Reshaping a nanobody against ribosomal protein mL53

The target is large ribosomal subunit protein mL53 from Aspidochirotida: MAKRAFEQVSLQFVKQIRLQFCPWEKSAKETRSFFSIIATNKVRETNPNCKFKTEVKHDGSTPQVLIEFDDGKKLLFKSEHLMCKEMVQKFTAIQQQKVAGAVNGGP

The starting nanobody, numbered sequentially along its chain: QVQLVESGGGLVQAGGSLRLSCAASGSNLNYFMEGWYRQAPGKQRELVAAIFLDEPPVYADSVKGRFTLSRDNAKNTVYLQMNSLKPEDTAVYYCNVEYGGEYWGQGTQVTVSS

Computed backbone of the complex, before any changes:
Amino acid sequence: MAKRAFEQVSLQFVKQIRLQFCPWEKSAKETRSFFSIIATNKVRETNPNCKFKTEVKHDGSTPQVLIEFDDGKKLLFKSEHLMCKEMVQKFTAIQQQKVAGAVNGGP
Amino acid sequence: QVQLVESGGGLVQAGGSLRLSCAASGSNLNYFMEGWYRQAPGKQRELVAAIFLDEPPVYADSVKGRFTLSRDNAKNTVYLQMNSLKPEDTAVYYCNVEYGGEYWGQGTQVTVSS
């Protein structure tokens, strides 16, 4: 068993991911790292239809990632204090709940 | 996954120049970010210059007009040309790449004597 479940990020049921950040905000580093994990070629291959958008700001604004799912629900990470690991864990939990609902015929 | 090898640091007098190099392993050139941070003794690590995707490079105000970041895609290498160096530029300079997380080089010392 060479792989762990938390290393398998998937974009199934994800419609769009938008990143907005200011490079000069130190907290943006964690948010950018999260974005860079979900935007690798390997992760993109889990859903080629998922759209990625970025906006670089220079105004000191708080970093944010907005994730829109196919069912219209949204997940927003907007905080100076979120760590990359926390964002990966939360996103994965929500995404996997949607996978589980689809398999079981639930909502 | 991504390994970074920095070179080009050293001791130089104020007003001098150095060119830092950072060679990245692998053939994937779709990095989200490539750039340089620095850390002086007793200070927090700070962004010096970066390229985000295909955007023009960004520079810290303290280095604008003196430092130039460029990329050689054929060599998988980014360069930081540092001109008109000042003693306050003395720091360990770190190459940094963001793709599937963040990756850092080992750091290269730049010392600018007055």

All structures and binding effects here are computed predictions, not measurements.

The first step is F32I + F52V. The binder's F32, in CDR1, rests against target L19, F21, R32, F35 and S36, while its F52, in CDR2, meets target F21, P23 and R32. Compared with the starting design, our first incumbent, the pair is predicted to reduce affinity. I32 reaches only target F35, S36 and A39, and V52 keeps F21 but trades its other partners for T54 and V56. The smaller side chains probably cover this largely hydrophobic patch less well than two rings.

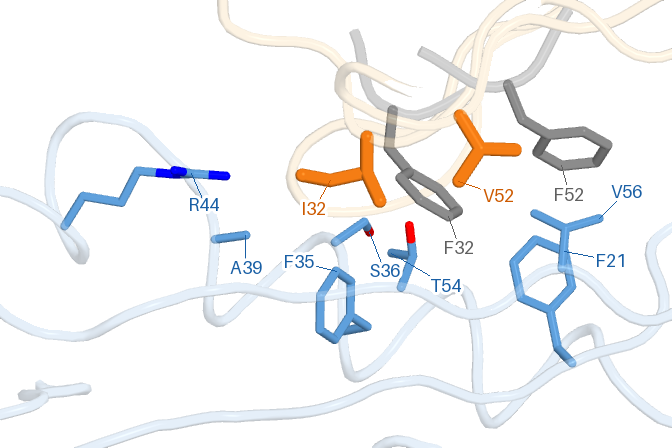
F32I + F52V near target F21, F35, S36 and V56, with old side chains in gray, new ones in orange and target residues in blue. These views use one predicted model apiece and draw its polar contacts as dashes; the text counts only contacts that most of the models share.

Next comes Y59G + E98P. The binder's Y59 only grazes target W24, while E98, in CDR3, forms salt bridges with target K29 and R32. The predicted effect on binding is severely detrimental. The variant cannot be placed on the target with confidence. Losing the acid is a plausible cause, though proline and glycine could also disturb the backbone.

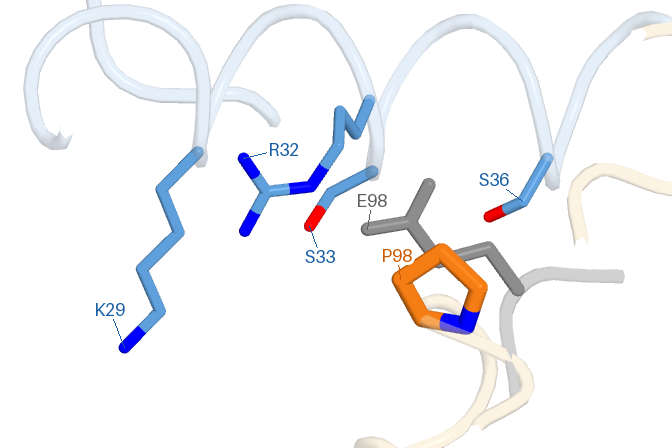
E98P beside target K29, R32, S33 and S36.

N96G + Y99P + G101S alters three CDR3 residues. N96 has no steady partner, Y99 lies against target T40 and hydrogen-bonds to the backbone of N41, and the backbone of G101 bonds to target S36. With these substitutions, the modelled complex is weaker. The binder shifts: P99 sits against target S36, G96 and S101 make no lasting contact, and binder F32 leaves target L19 and F21. Reshaping this loop may unseat the ring in CDR1.

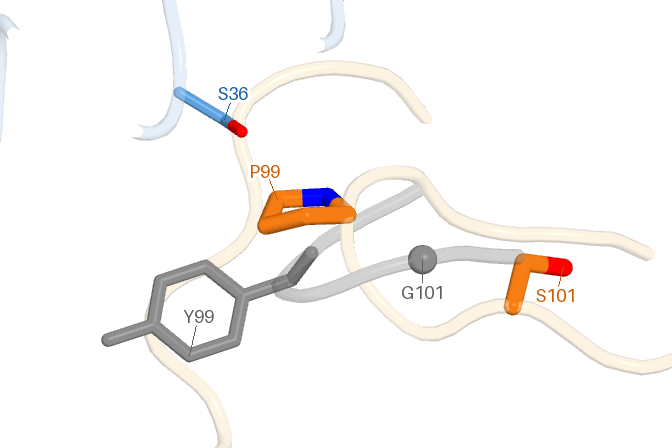
Y99P + G101S near target S36, with the old binder laid onto the new pose.

V58I enlarges a CDR2 residue that packs against target W24. In its presence, predicted binding appears unaffected. Isoleucine keeps W24 and also reaches target P23, so either branched side chain seems adequate here. The incumbent stays.

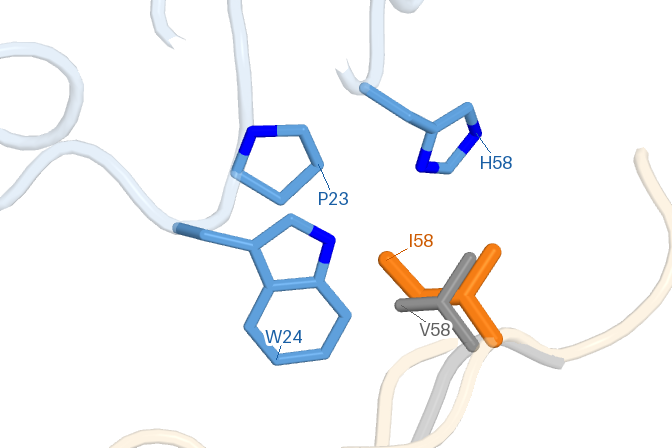
V58I beside target P23, W24 and H58.

In N28S + Y99W + G100S, the binder's N28 starts out brushing target N41, Y99 holds T40 and N41, and G100 shares a backbone hydrogen bond with target S36. The variant is expected to keep roughly the incumbent's affinity and is not adopted. The pose moves, both serines lack steady contacts, W99 only skims target S36, and binder F32 loses several partners. New contacts from binder M33 to target P23 and R32, and from binder L47 to W24, may compensate.

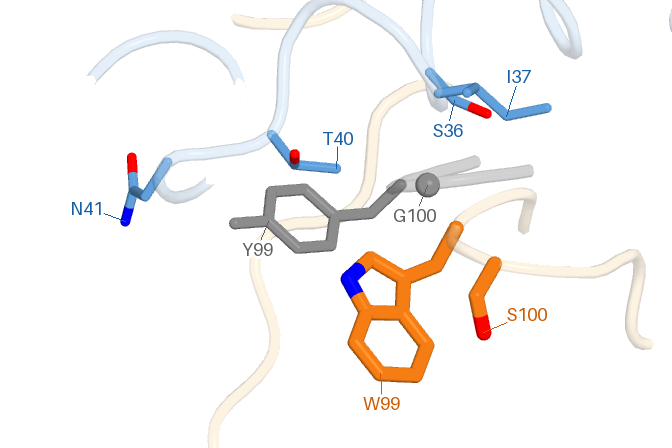
Y99W + G100S near target S36, I37, T40 and N41.

L53M changes a CDR2 leucine that leans on target T54. The prediction is that it strengthens binding, making this the new incumbent. M53 has only glancing contact with target R44 and T54. A flexible, unbranched side chain may fit more easily, but the contacts do not explain the gain.

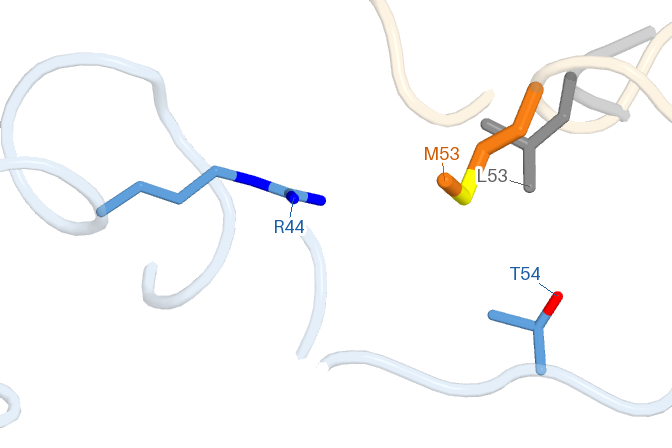
L53M near target R44 and T54.

Y59E + N96D introduces two acids. Binder Y59 is at the fringe of target W24, and N96 now hydrogen-bonds to target K29. The pair is predicted to preserve affinity, leaving the incumbent in place. E59 remains peripheral, and D96 forms no steady contact despite the nearby lysine. The lost bond may matter little, or be offset as binder N30 and Y99 settle against target N41.

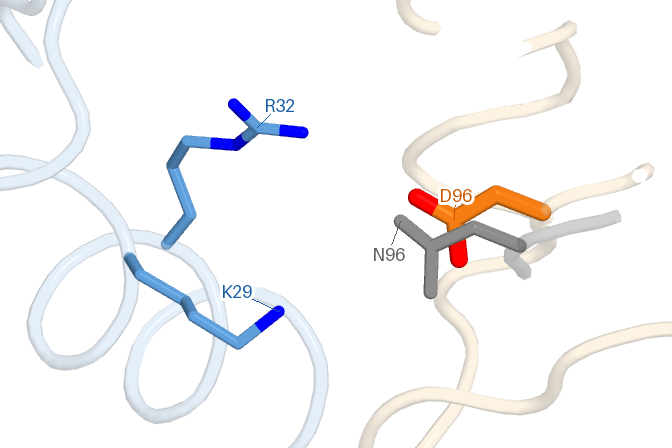
N96D near target K29 and R32.

N28D + N96S replaces two binder asparagines, one skimming target N41 and the other bonded to target K29. The computed effect is favorable, and both substitutions are carried forward. The backbone of D28 hydrogen-bonds to target N41, binder Y99 packs against the same residue, and S96 has no steady partner. A better fit around N41 may be the reason, though neither substitution can be credited alone.

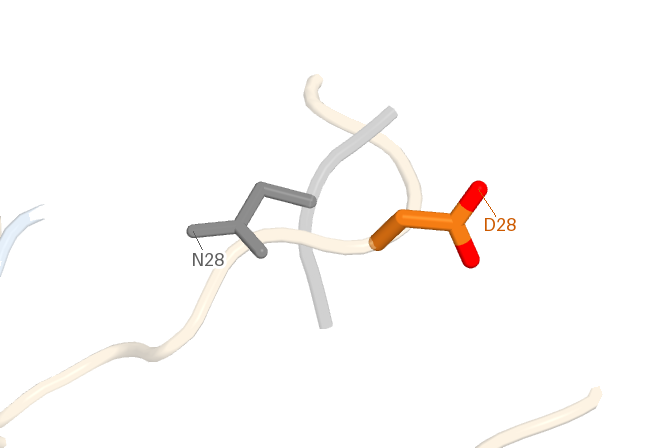
N28D, with the old binder laid onto the new pose and no target residue close enough to draw.

The next step is F52M + Y99Q + E102Y. Binder F52 now covers target F21, P23, R32 and V56, Y99 engages T40 and N41, and E102 only just reaches target K29. The predicted complex is much weaker. No reliable pose emerges, so there are no new contacts to read. Giving up two aromatic rings and an acid together may remove too much support.

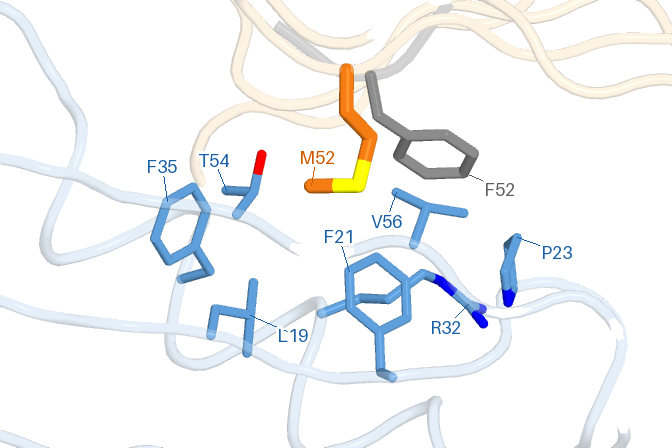
F52M among target L19, F21, P23, R32, F35 and V56.

F52N + E55K + E98G changes the binder's ring over target F21 and P23, a CDR2 acid grazing target T54, and the acid paired with target R32. Predicted binding appears greatly diminished. Again the placement is uncertain. Asparagine is likely a poor match for a hydrophobic patch, and glycine cannot form the salt bridge, but their costs cannot be separated.

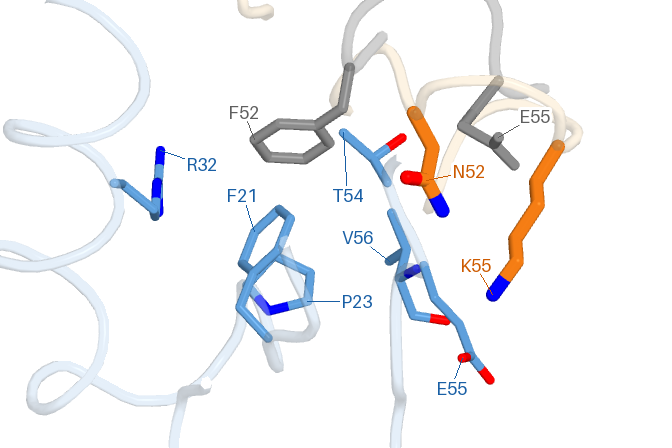
F52N + E55K near target F21, P23, R32, T54 and V56, with the variant laid onto the earlier pose.

E55N + S96Q + E102D involves three lightly engaged binder residues: E55 brushes target T54, S96 has no regular partner, and E102 brushes target K29. The variant is expected to lose affinity. Locally it looks well connected, with N55 bonding to target T54 and packing on V56, Q96 grazing K29, and D102 forming a salt bridge to that lysine. However, binder D28 and N30 lose their hydrogen bonds to target N41, which may outweigh those additions.

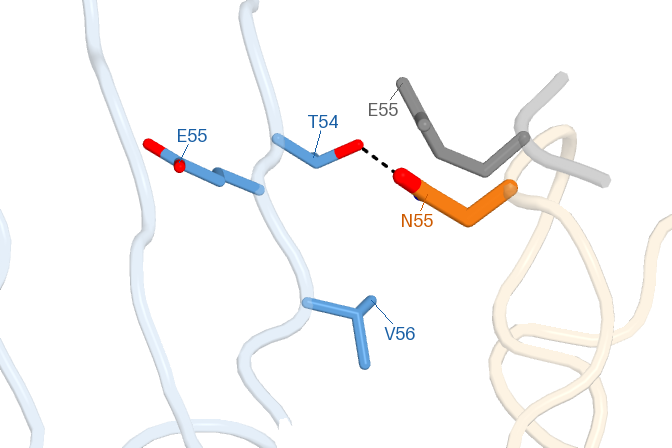
E55N beside target T54, E55 and V56.

F32E + F52Y + Y99D changes the binder's two phenylalanines on the patch around target F21, plus the tyrosine at target T40 and N41. The prediction is that this weakens binding sharply. The pose shifts, E32 retains only target S36, D99 has no steady contact, and the CDR1 bonds to target N41 disappear. Y52 still packs broadly, so the two acids are the likelier culprits, particularly a charge facing hydrophobic surface.

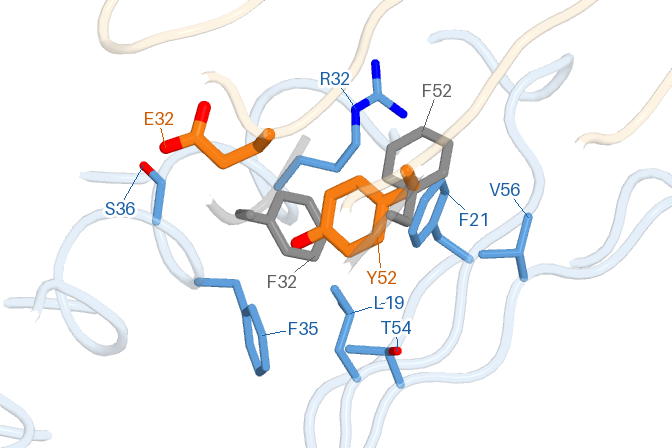
F32E + F52Y near target L19, F21, R32, F35, S36 and V56.

In N30D + F52V, binder N30 begins bonded to target N41 and packed against R44, with binder F52 in its usual seat over target F21, P23, R32 and V56. The pair is predicted to reduce affinity substantially. D30 still engages target N41, along with T40, but V52 keeps only F21 and V56. Binder D28 and Y99 each lose a bond to N41, and binder Y37 loses one to target R32. As in the first step, valine may be too small, though N30D could contribute.

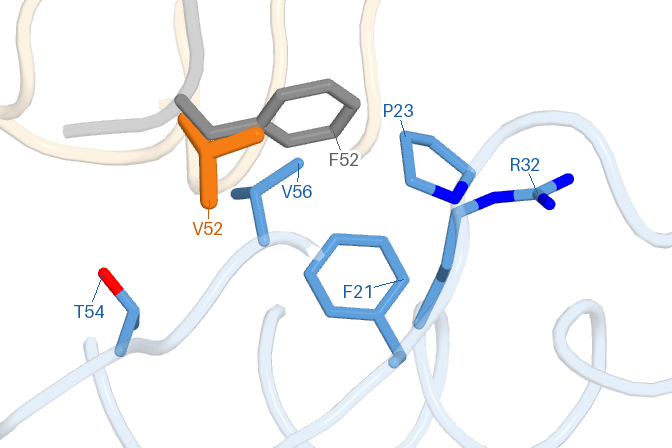
F52V near target F21, P23, R32, T54 and V56.

L29G + E55N + S96Q revisits two substitutions alongside a CDR1 change. Binder L29 lightly touches target N41, E55 does the same at target T54, and S96 has no steady partner. The modelled effect is favorable, and all three join the incumbent. G29 stays marginal, N55 packs on target V56, and Q96 grazes target R32. Binder D28 and E98 gain packing on target N41 and R32 respectively, while N30 and Y99 lose some contacts.

The earlier variant with E55N + S96Q carried E102D instead of L29G. Glycine may help CDR1 settle, the shorter acid may have been a burden, or both.

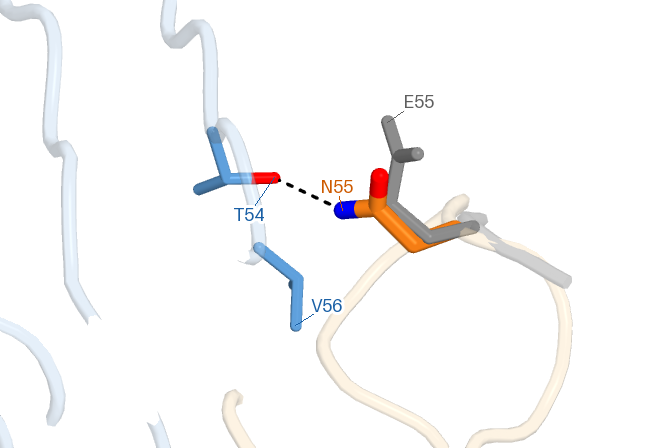
E55N beside target T54 and V56.

Y59R puts a positive charge in place of the binder tyrosine at the edge of target W24. The computed complex is about as tight as before, so the incumbent stays. R59 is just as peripheral, and new contacts from binder D28 to target N41 and binder M53 to target T54 bring no clear benefit. With glutamate also tolerated earlier, charge seems to matter little here.

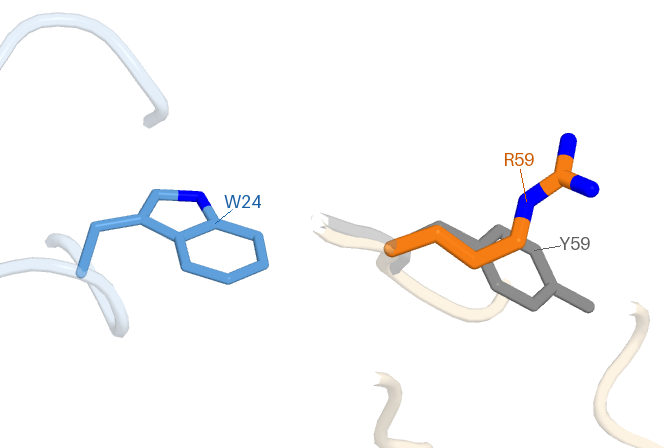
Y59R beside target W24.

F32Q + E102D changes the binder ring spanning target L19, F21, R32, F35 and S36, and an acid now salt-bridged to target K29. Predicted binding appears diminished. D102 keeps the bridge, but Q32 holds only target F35 and S36, and binder D28 and N30 lose packing on target N41. Like isoleucine and glutamate, glutamine fails to reach target L19 and F21, a likely cost, although E102D may share responsibility.

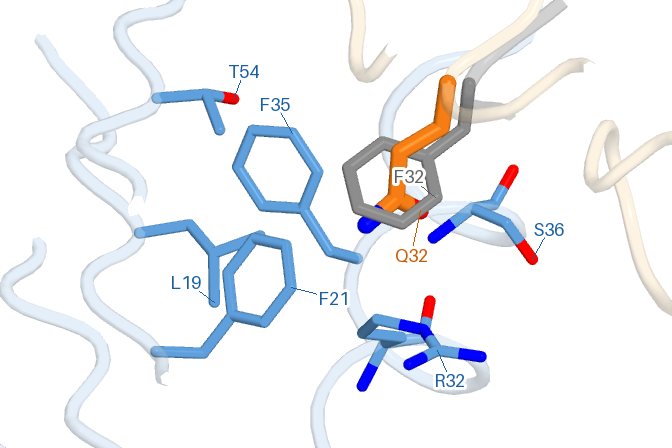
F32Q near target L19, F21, R32, F35 and S36.

The best design overall carries N28D + L29G + L53M + E55N + N96Q relative to the start. It is predicted to bind far better, with a confidently modelled interface. Its sequence is: QVQLVESGGGLVQAGGSLRLSCAASGSDGNYFMEGWYRQAPGKQRELVAAIFMDNPPVYADSVKGRFTLSRDNAKNTVYLQMNSLKPEDTAVYYCQVEYGGEYWGQGTQVTVSS

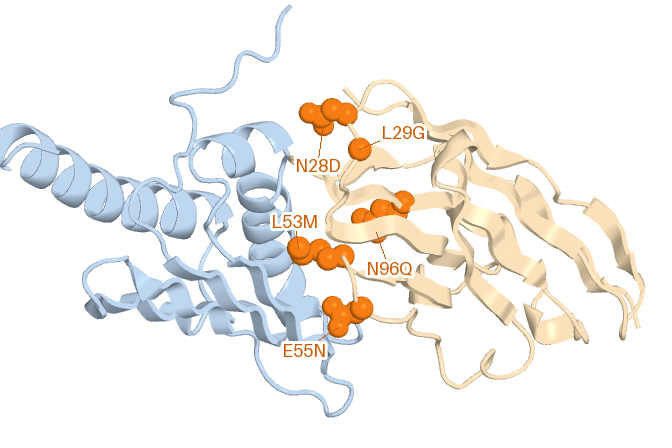
The final complex, with the target in pale blue, the binder in pale orange and side chains that differ from the start as orange spheres.

For this target, the predictions favor phenylalanine at binder positions 32 and 52, covering the patch formed by target L19, F21, P23, F35 and V56. Every variant replacing either ring fares worse, though always with other substitutions present. They also favor acids at binder 98 and 102, facing target R32 and K29, with glutamate the safer choice at both. Binder L47, V58 and A60 supply nonpolar packing on target W24, and isoleucine serves equally well at 58.

On the polar side, the favored design has binder D28, N30 and Y99 bonding to target N41, and the backbones of G100 and G101 bonding to target S36, although one shifted pose manages without the contacts from 99 and 100. The predicted gains come from around the aromatic core: methionine at binder 53 on its own, and D28, G29, N55 and Q96 in combinations. Binder position 59 accepts either charge. The predictions argue against shrinking or charging the two phenylalanines, putting proline at 98 or 99, and assuming that an extra contact means a better design.